Target, a YtzH-like family protein from Bacillaceae: MSLTHNNQVQLLEDILNNHLEDCCGTVSECQQLERLVQSLLGNQAIPEQMQPLLENIYAYCQEGCQSNDLNNHIHSNQEQLSQWVGEIDTYSALL

Starting design, an 87-residue minibinder: SKIKLREDVKFLFLFVVFKYIYVLRRMKKKGVKNPSPIAKIEKAAKKIQKLAKKIENAKDEEEMEKIMEILLKLYEILRELKKALKQ

Predicted starting complex, target first:
Amino acid sequence: MSLTHNNQVQLLEDILNNHLEDCCGTVSECQQLERLVQSLLGNQAIPEQMQPLLENIYAYCQEGCQSNDLNNHIHSNQEQLSQWVGEIDTYSALL
Amino acid sequence: SKIKLREDVKFLFLFVVFKYIYVLRRMKKKGVKNPSPIAKIEKAAKKIQKLAKKIENAKDEEEMEKIMEILLKLYEILRELKKALKQ
């Protein structure tokens, strides 16, 4: 059994919650988060309504990977992180 | 499918390690002295070490599937532990 898209969505939400709650991360984590989001964007089982959300999170991850101050990047996006987690919660309830 | 499963296992393993580090940081920040959370995090550390060896040495898809199931359960244990430390 491989990692399901439901597992990937739950993992994504948990990681974003760590950024929201702890306001810190590493470039290595951002690189793996970018890969996670890219995998979800390519998965046809993911509702089309989630595409814009995942694209925004993907851009967030890309900026984080290239950031000179990752903790500041995470801090600057606190409102967006909170909104994205709420949106993931909404779509997860419909899965 | 065999290549995807091995990649998924390695991928999830990295996130288990990241989560373990978040939990450890939370425990240090809160100054946790209670034996129960300390024993749980120490048990998780030992399990992570054993899983790293199992991933390296796994010979077939059946072993990888068992490792995947263990990783998912371990991640959930770590998530619940971090949640309990939020207060």

The site is mostly helical. Target L11, I15 and L36 form a nonpolar patch near Q32, with the N-terminal M1 and L3 at one end. The other end is polar and acidic, taking in target D14, N18, E21, D22, E29 and the loop around C24. The binder meets this surface with helices 1 and 3.

All structures and binding verdicts here come from computed predictions, not measurements. Each variant is compared with the parent sequence, the best design so far, and its swaps carry forward only if it replaces that parent. Swaps always name binder residues.

K4N/F11V/R26Y/K82Q is expected to be a much weaker binder than the starting design. Binder F11 lies against target Q32, R35 and L36, whereas the smaller valine finds no lasting partner. The swaps at 26 and 82 remove positive charges that pair with the target's E21/D22 patch, although Q82 keeps a hydrogen bond to target N18. Lost packing and lost charge pairing could both contribute.

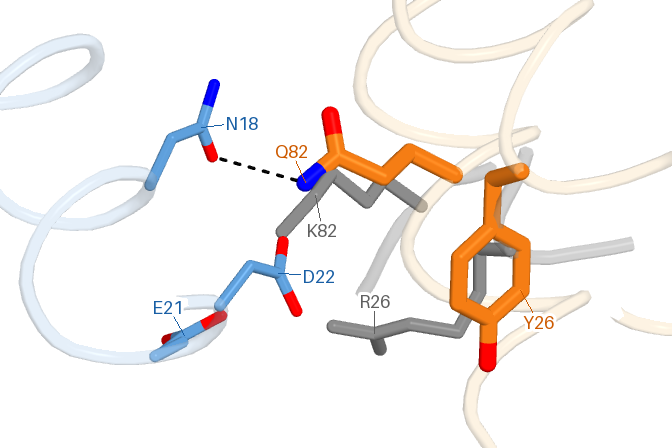
K82Q and R26Y near target N18, E21 and D22, with old side chains gray, new ones orange and target residues blue. Each close-up shows one of several predicted models, with close polar atoms joined by dashes; some don't hold up in repeat predictions, and the text doesn't count them.

The calculation strongly disfavors Y22M/K82W. In the parent, binder Y22 sits among target N18, D22, C24 and E29, hydrogen bonding to E29 and the C24 backbone. Methionine has neither the ring nor the hydroxyl. The binder shifts, and neither new side chain holds a steady contact, so the cost cannot be assigned to either swap alone.

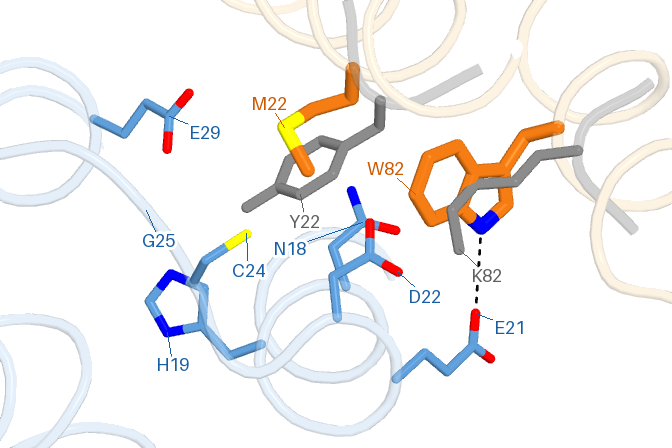
Y22M and K82W beside target N18, E21, D22, C24 and E29.

With F18K/Y22W/E65D, much weaker binding is expected. Binder F18 rests on target E29 and Q32; the lysine instead pairs with target D22 as the binder moves. W22 takes over none of the tyrosine's contacts, and the shorter D65 lets go of target M1. An aromatic ring alone may not be enough at position 22.

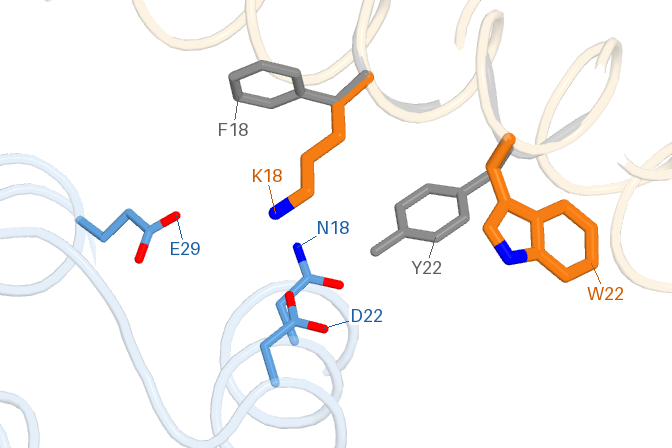
Y22W and F18K near target N18, D22 and E29, with the old binder overlaid on the new pose.

The variant F18I/Y22Q/M27I/R79K is disfavored by the calculation. Binder I18 still covers target E29 and Q32, K79 still touches target D14, and position 27 stays off the interface. The clearest change is at 22, where glutamine engages only target N18 and gives up the C24 loop, a plausible source of the decline. Binder K19 also loses its hydrogen bond to target N18.

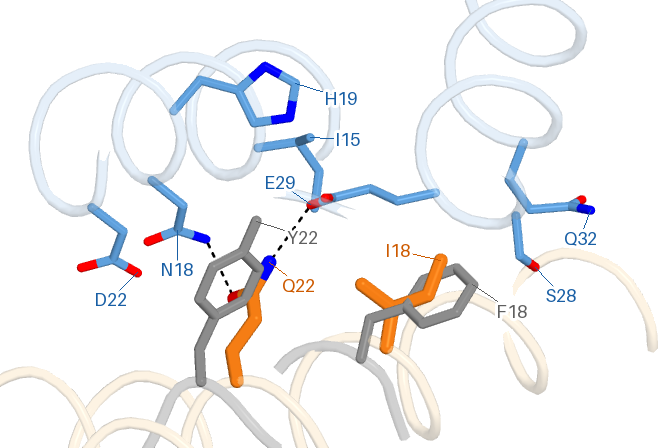
Y22Q and F18I with target N18, D22, E29 and Q32.

D8M/M68W/Y75L is strongly disfavored by the calculation. In the parent, binder D8 hydrogen bonds to the backbone of target L3, M68 leans on that same leucine, and Y75 covers target L11 while bonding to target D14. The variant cannot be placed reliably, so its contacts are unknown. Removing the polar groups at 8 and 75 may matter, as may the added bulk at 68.

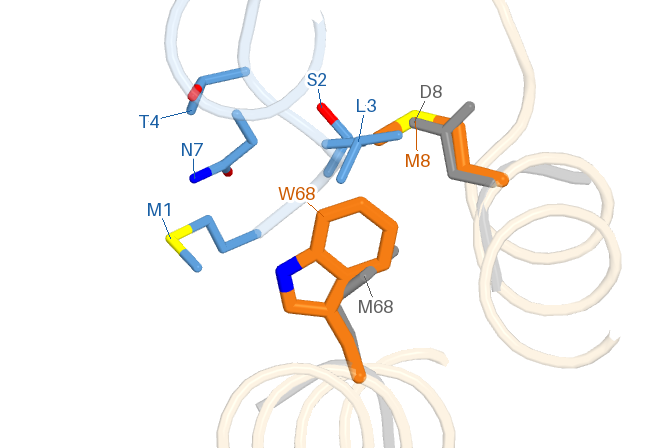
D8M and M68W near target M1, L3 and N7, with the variant overlaid on the parent's pose.

F18I/A39G/I41H/A45G is expected to bind much more weakly. Binder I18 keeps target E29 but loses Q32, while the other swaps lie in helix 2, which is off the interface. Contacts explain little of so large a drop. Glycine tends to destabilize helices, and histidine is a poor stand-in for isoleucine, so the binder's own fold may suffer.

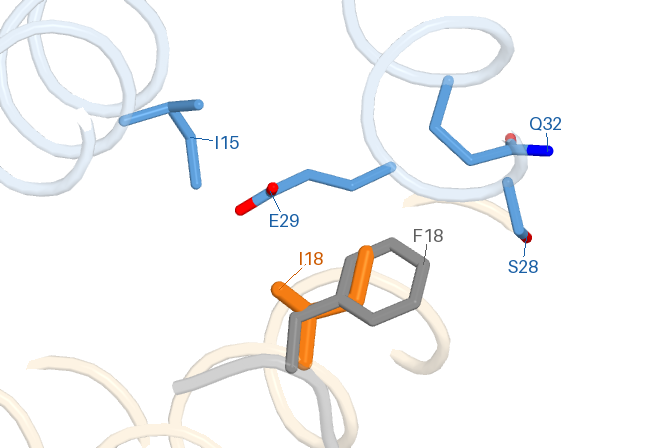
F18I among target I15, S28, E29 and Q32.

S36K/E69L/K82W is expected to be a stronger binder and becomes the parent sequence. Binder W82 trades lysine's salt bridges for broad contact with target N17, N18, E21 and D22, plus a hydrogen bond to D22. Binder R26 now pairs with target E21 as well as D22, perhaps covering for the lost charge. L69 adds nonpolar contact with target M1, and K36 has no steady target partner. W82 made no lasting contact alongside Y22M, which suggests that its fit depends on its neighbors.

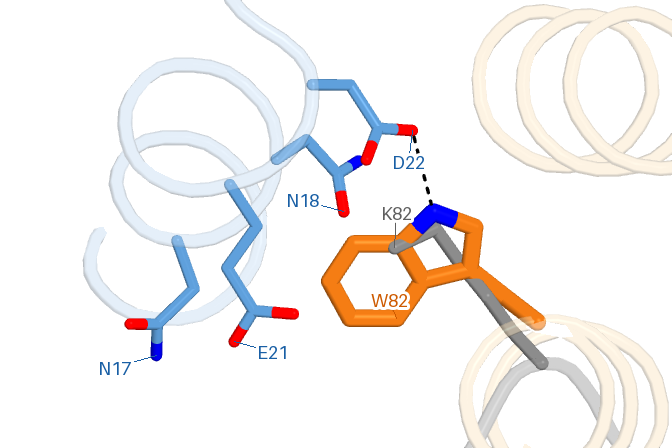
K82W with target N17, N18, E21 and D22.

Against this new parent, F18L/K19R/L69R is strongly disfavored by the calculation. Binder K19 forms a salt bridge with target D14 and a hydrogen bond with N18; arginine, despite the same charge, bonds only to the D14 backbone. L18 retains target E29 but not S28 or Q32, and R69 still touches target M1. Binder Y22 also loses its bond to the target C24 backbone, so the polar network may be sensitive to side-chain shape.

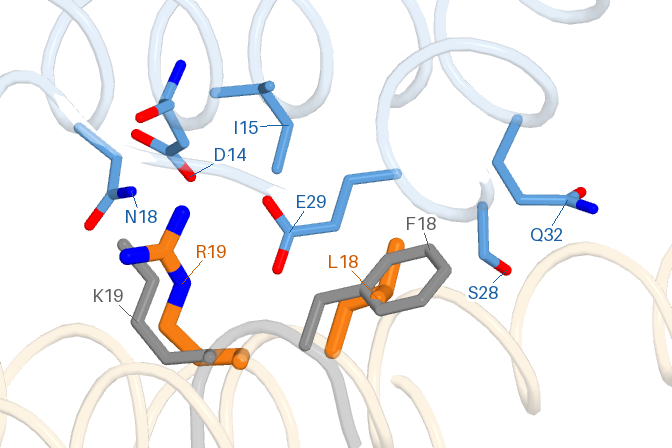
F18L and K19R near target D14, N18, E29 and Q32.

Much weaker binding is expected from L5I/L12I/R25H/R26I. The parent's R25 lies against target C24, and its R26 pairs with target E21 and D22, while the leucines only graze the target's N-terminus. No dependable arrangement emerges for the variant. Stripping positive charge from beside the acidic patch is a reasonable suspect, though it is not tested alone.

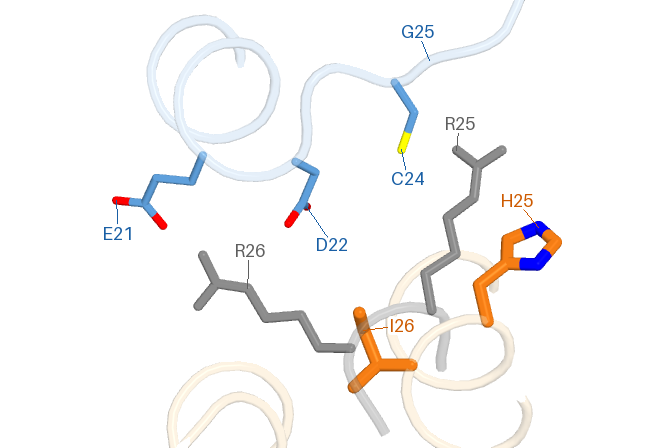
R26I and R25H with target E21, D22, C24 and G25.

The calculation heavily disfavors K4Y/K19S/R25K. The model does not settle on a trustworthy complex, leaving only the old contacts as evidence. Binder K4 scarcely meets the target, and the swap at 25, next to target C24, preserves charge. Serine at 19 is short and neutral, so it cannot reproduce the salt bridge to target D14, which may be the larger loss.

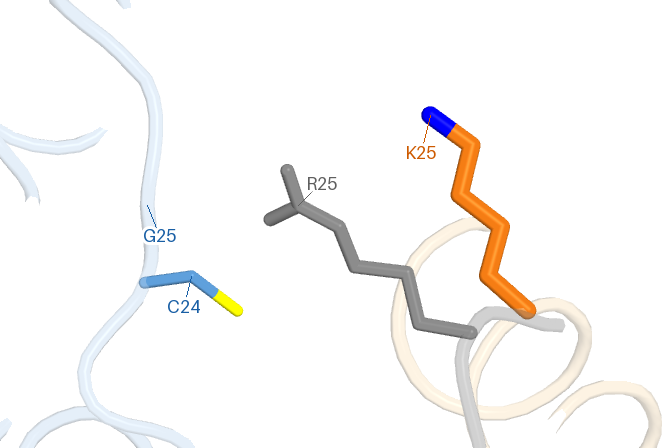
R25K beside target C24 and G25.

F18I/L72F is favored by the calculation, and both swaps join the parent sequence. Binder L72 only brushes the target's N-terminal stretch, whereas the larger phenylalanine lies against M1, L3 and N7 there. I18 keeps target E29 and Q32, and target E29 exchanges its contact with binder Y22 for a salt bridge with binder R25. Binder F15 also reaches target L36. Fuller packing at 72 is a plausible explanation, but neither swap is isolated.

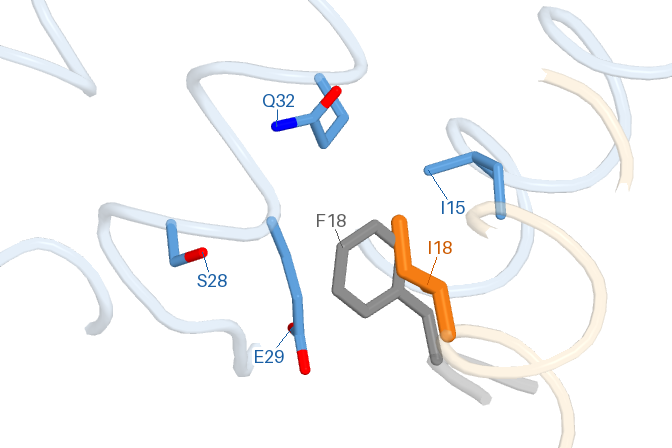
F18I next to target I15, S28, E29 and Q32.

D8L/R26N/Y75M is expected to be a far weaker binder. Each swap removes a group that makes a polar link in the parent: binder D8 to the target L3 backbone, R26 to target E21 and D22, and Y75 to target D14. The variant's placement is too uncertain to read new contacts. The outcome fits earlier losses at these positions without showing which matters most.

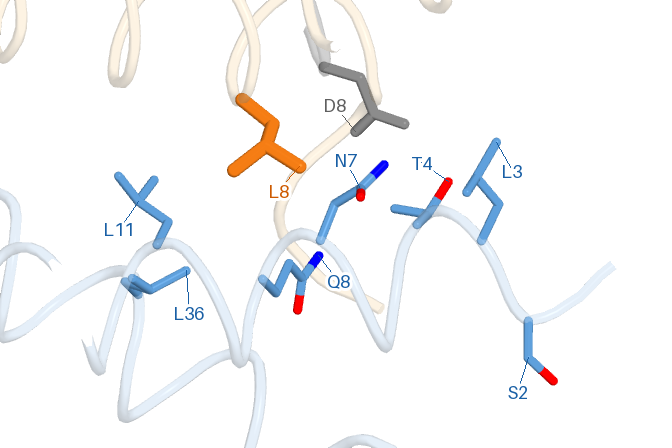
D8L near target S2, L3, N7 and Q8.

For F11Q/I18W/M68Y/Y75F, the expectation is much weaker binding. The binder adopts a different pose, in which the bulky W18 and Y68 have no stable partners. Q11 touches target Q32 in place of R35 and L36, and F75, lacking the hydroxyl, stays against target D14 without a hydrogen bond. With the whole binder displaced, these local changes could be either cause or consequence.

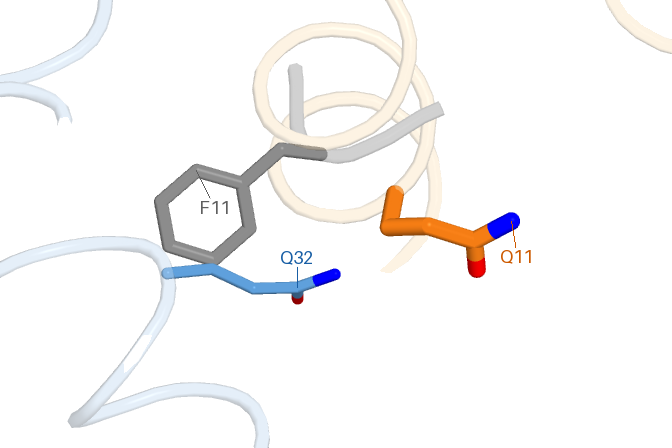
F11Q beside target Q32, with the old binder overlaid on the new pose.

The variant L14I/I21E/R79K/Q87N is expected to bind more strongly and takes over as the parent sequence. Binder I14 meets target Q32 as leucine did, binder E21 barely reaches target E29, and N87 stays off the interface. K79 remains against target D14 but lacks arginine's salt bridge. Elsewhere, binder Y22 gains a hydrogen bond to target H19. That may help, but the contacts do not clearly explain the gain.

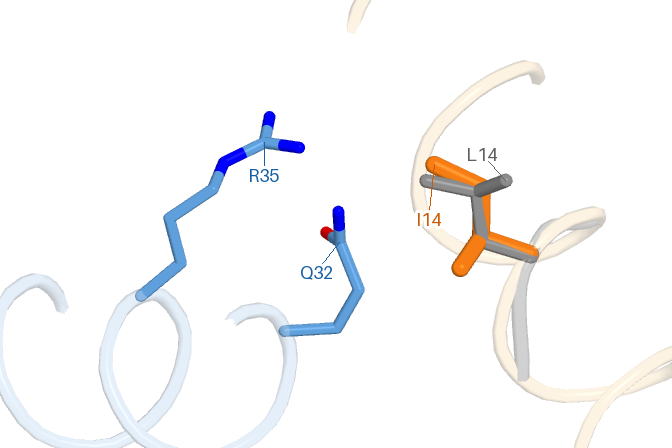
L14I with target Q32 and R35.

F15W/E65D/L69F/K79M is strongly disfavored by the calculation. Binder F15 nestles among target L11, I15, Q32 and L36; tryptophan reaches L33 in place of L36. Nearby, binder F11 loses target R35 and binder L12 loses target L11. D65 and F69 both contact target M1, and M79 stays on target D14, though uncharged. The larger ring at 15 may disturb the central packing, and the lost charge may add to the cost.

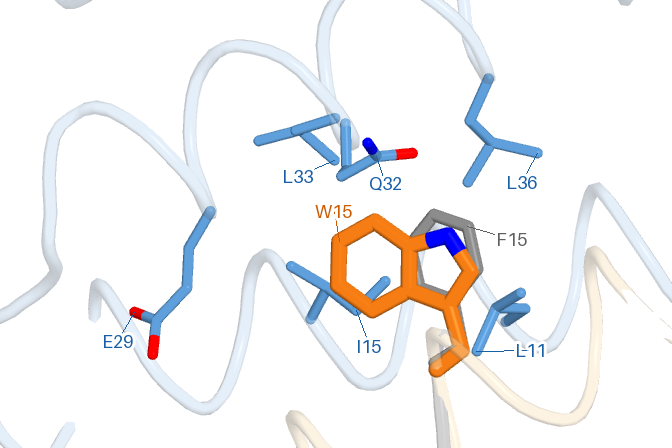
F15W among target L11, I15, Q32, L33 and L36.

F11L/I14K/I18F/Y22H is expected to be a weaker binder. Leucine at binder position 11 gives up target R35 and L36. K14 hydrogen bonds to target Q32 but brings a positive charge close to target R35, which is probably unfavorable. F18 regains target S28, while H22 bonds to target E29 instead of H19 and the C24 backbone. Binder K19 also loses its salt bridge to target D14.

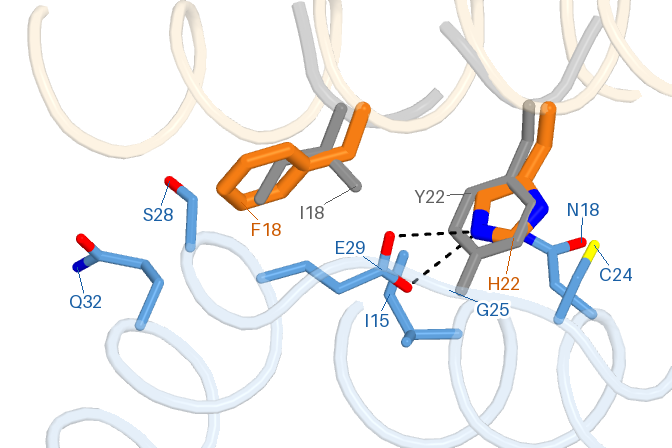
Y22H and I18F near target N18, C24, S28, E29 and Q32.

The calculation disfavors I18F/Y22H/W82Y. Binder F18 again adds target S28, but H22 withdraws from target H19 and C24, bonding to N18 and E29. Y82 hydrogen bonds to target N18 and D22 yet no longer covers target E21. The new polar links apparently do not make up for what the larger rings at 22 and 82 provide.

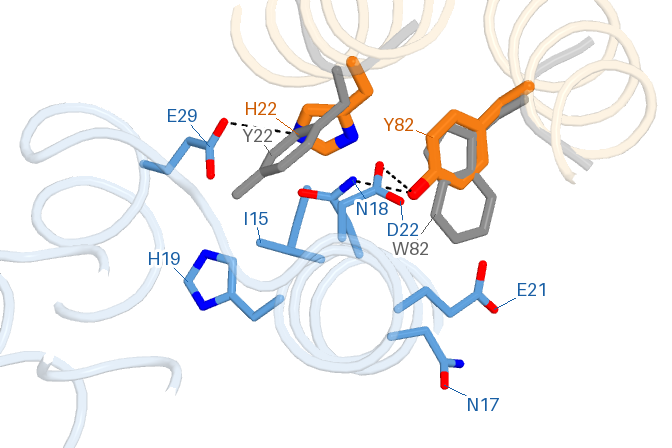
Y22H and W82Y with target N18, H19, E21, D22 and E29.

The best design overall carries L14I/F18I/I21E/S36K/E69L/L72F/R79K/K82W/Q87N. It is expected to be a much stronger binder than the starting design, and its interface is predicted with confidence.

Final sequence: SKIKLREDVKFLFIFVVIKYEYVLRRMKKKGVKNPKPIAKIEKAAKKIQKLAKKIENAKDEEEMEKIMLILFKLYEILKELWKALKN

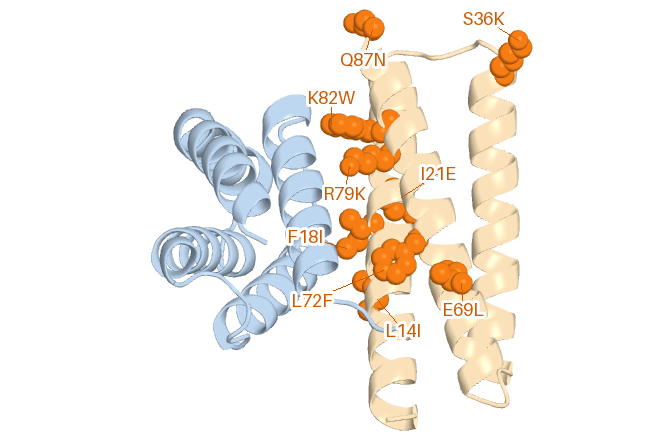
The whole final complex, with the target pale blue, the binder pale orange and side chains that differ from the start as orange spheres.

Since swaps always come in groups, preferences at single positions are inferences. The predictions favor a nonpolar face on binder helix 1: phenylalanine at 11 and 15 over target L11, I15, R35 and L36, with isoleucine at 14 and 18 beside target Q32. On helix 3, they favor L69 and F72 against the target's N-terminus and a broad W82 over target N18, E21 and D22.

Around that packing, favored designs keep binder Y22 at the target C24 loop, D8 by target L3, and Y75 and K19 at target D14. Binder R25, R26 and K86 supply positive charge for target E29, D22 and E21. The predictions disfavor combinations that replace either of those tyrosines, remove the charge at 19 or 26, shrink F11, enlarge F15, put lysine beside target R35, or add glycines to helix 2.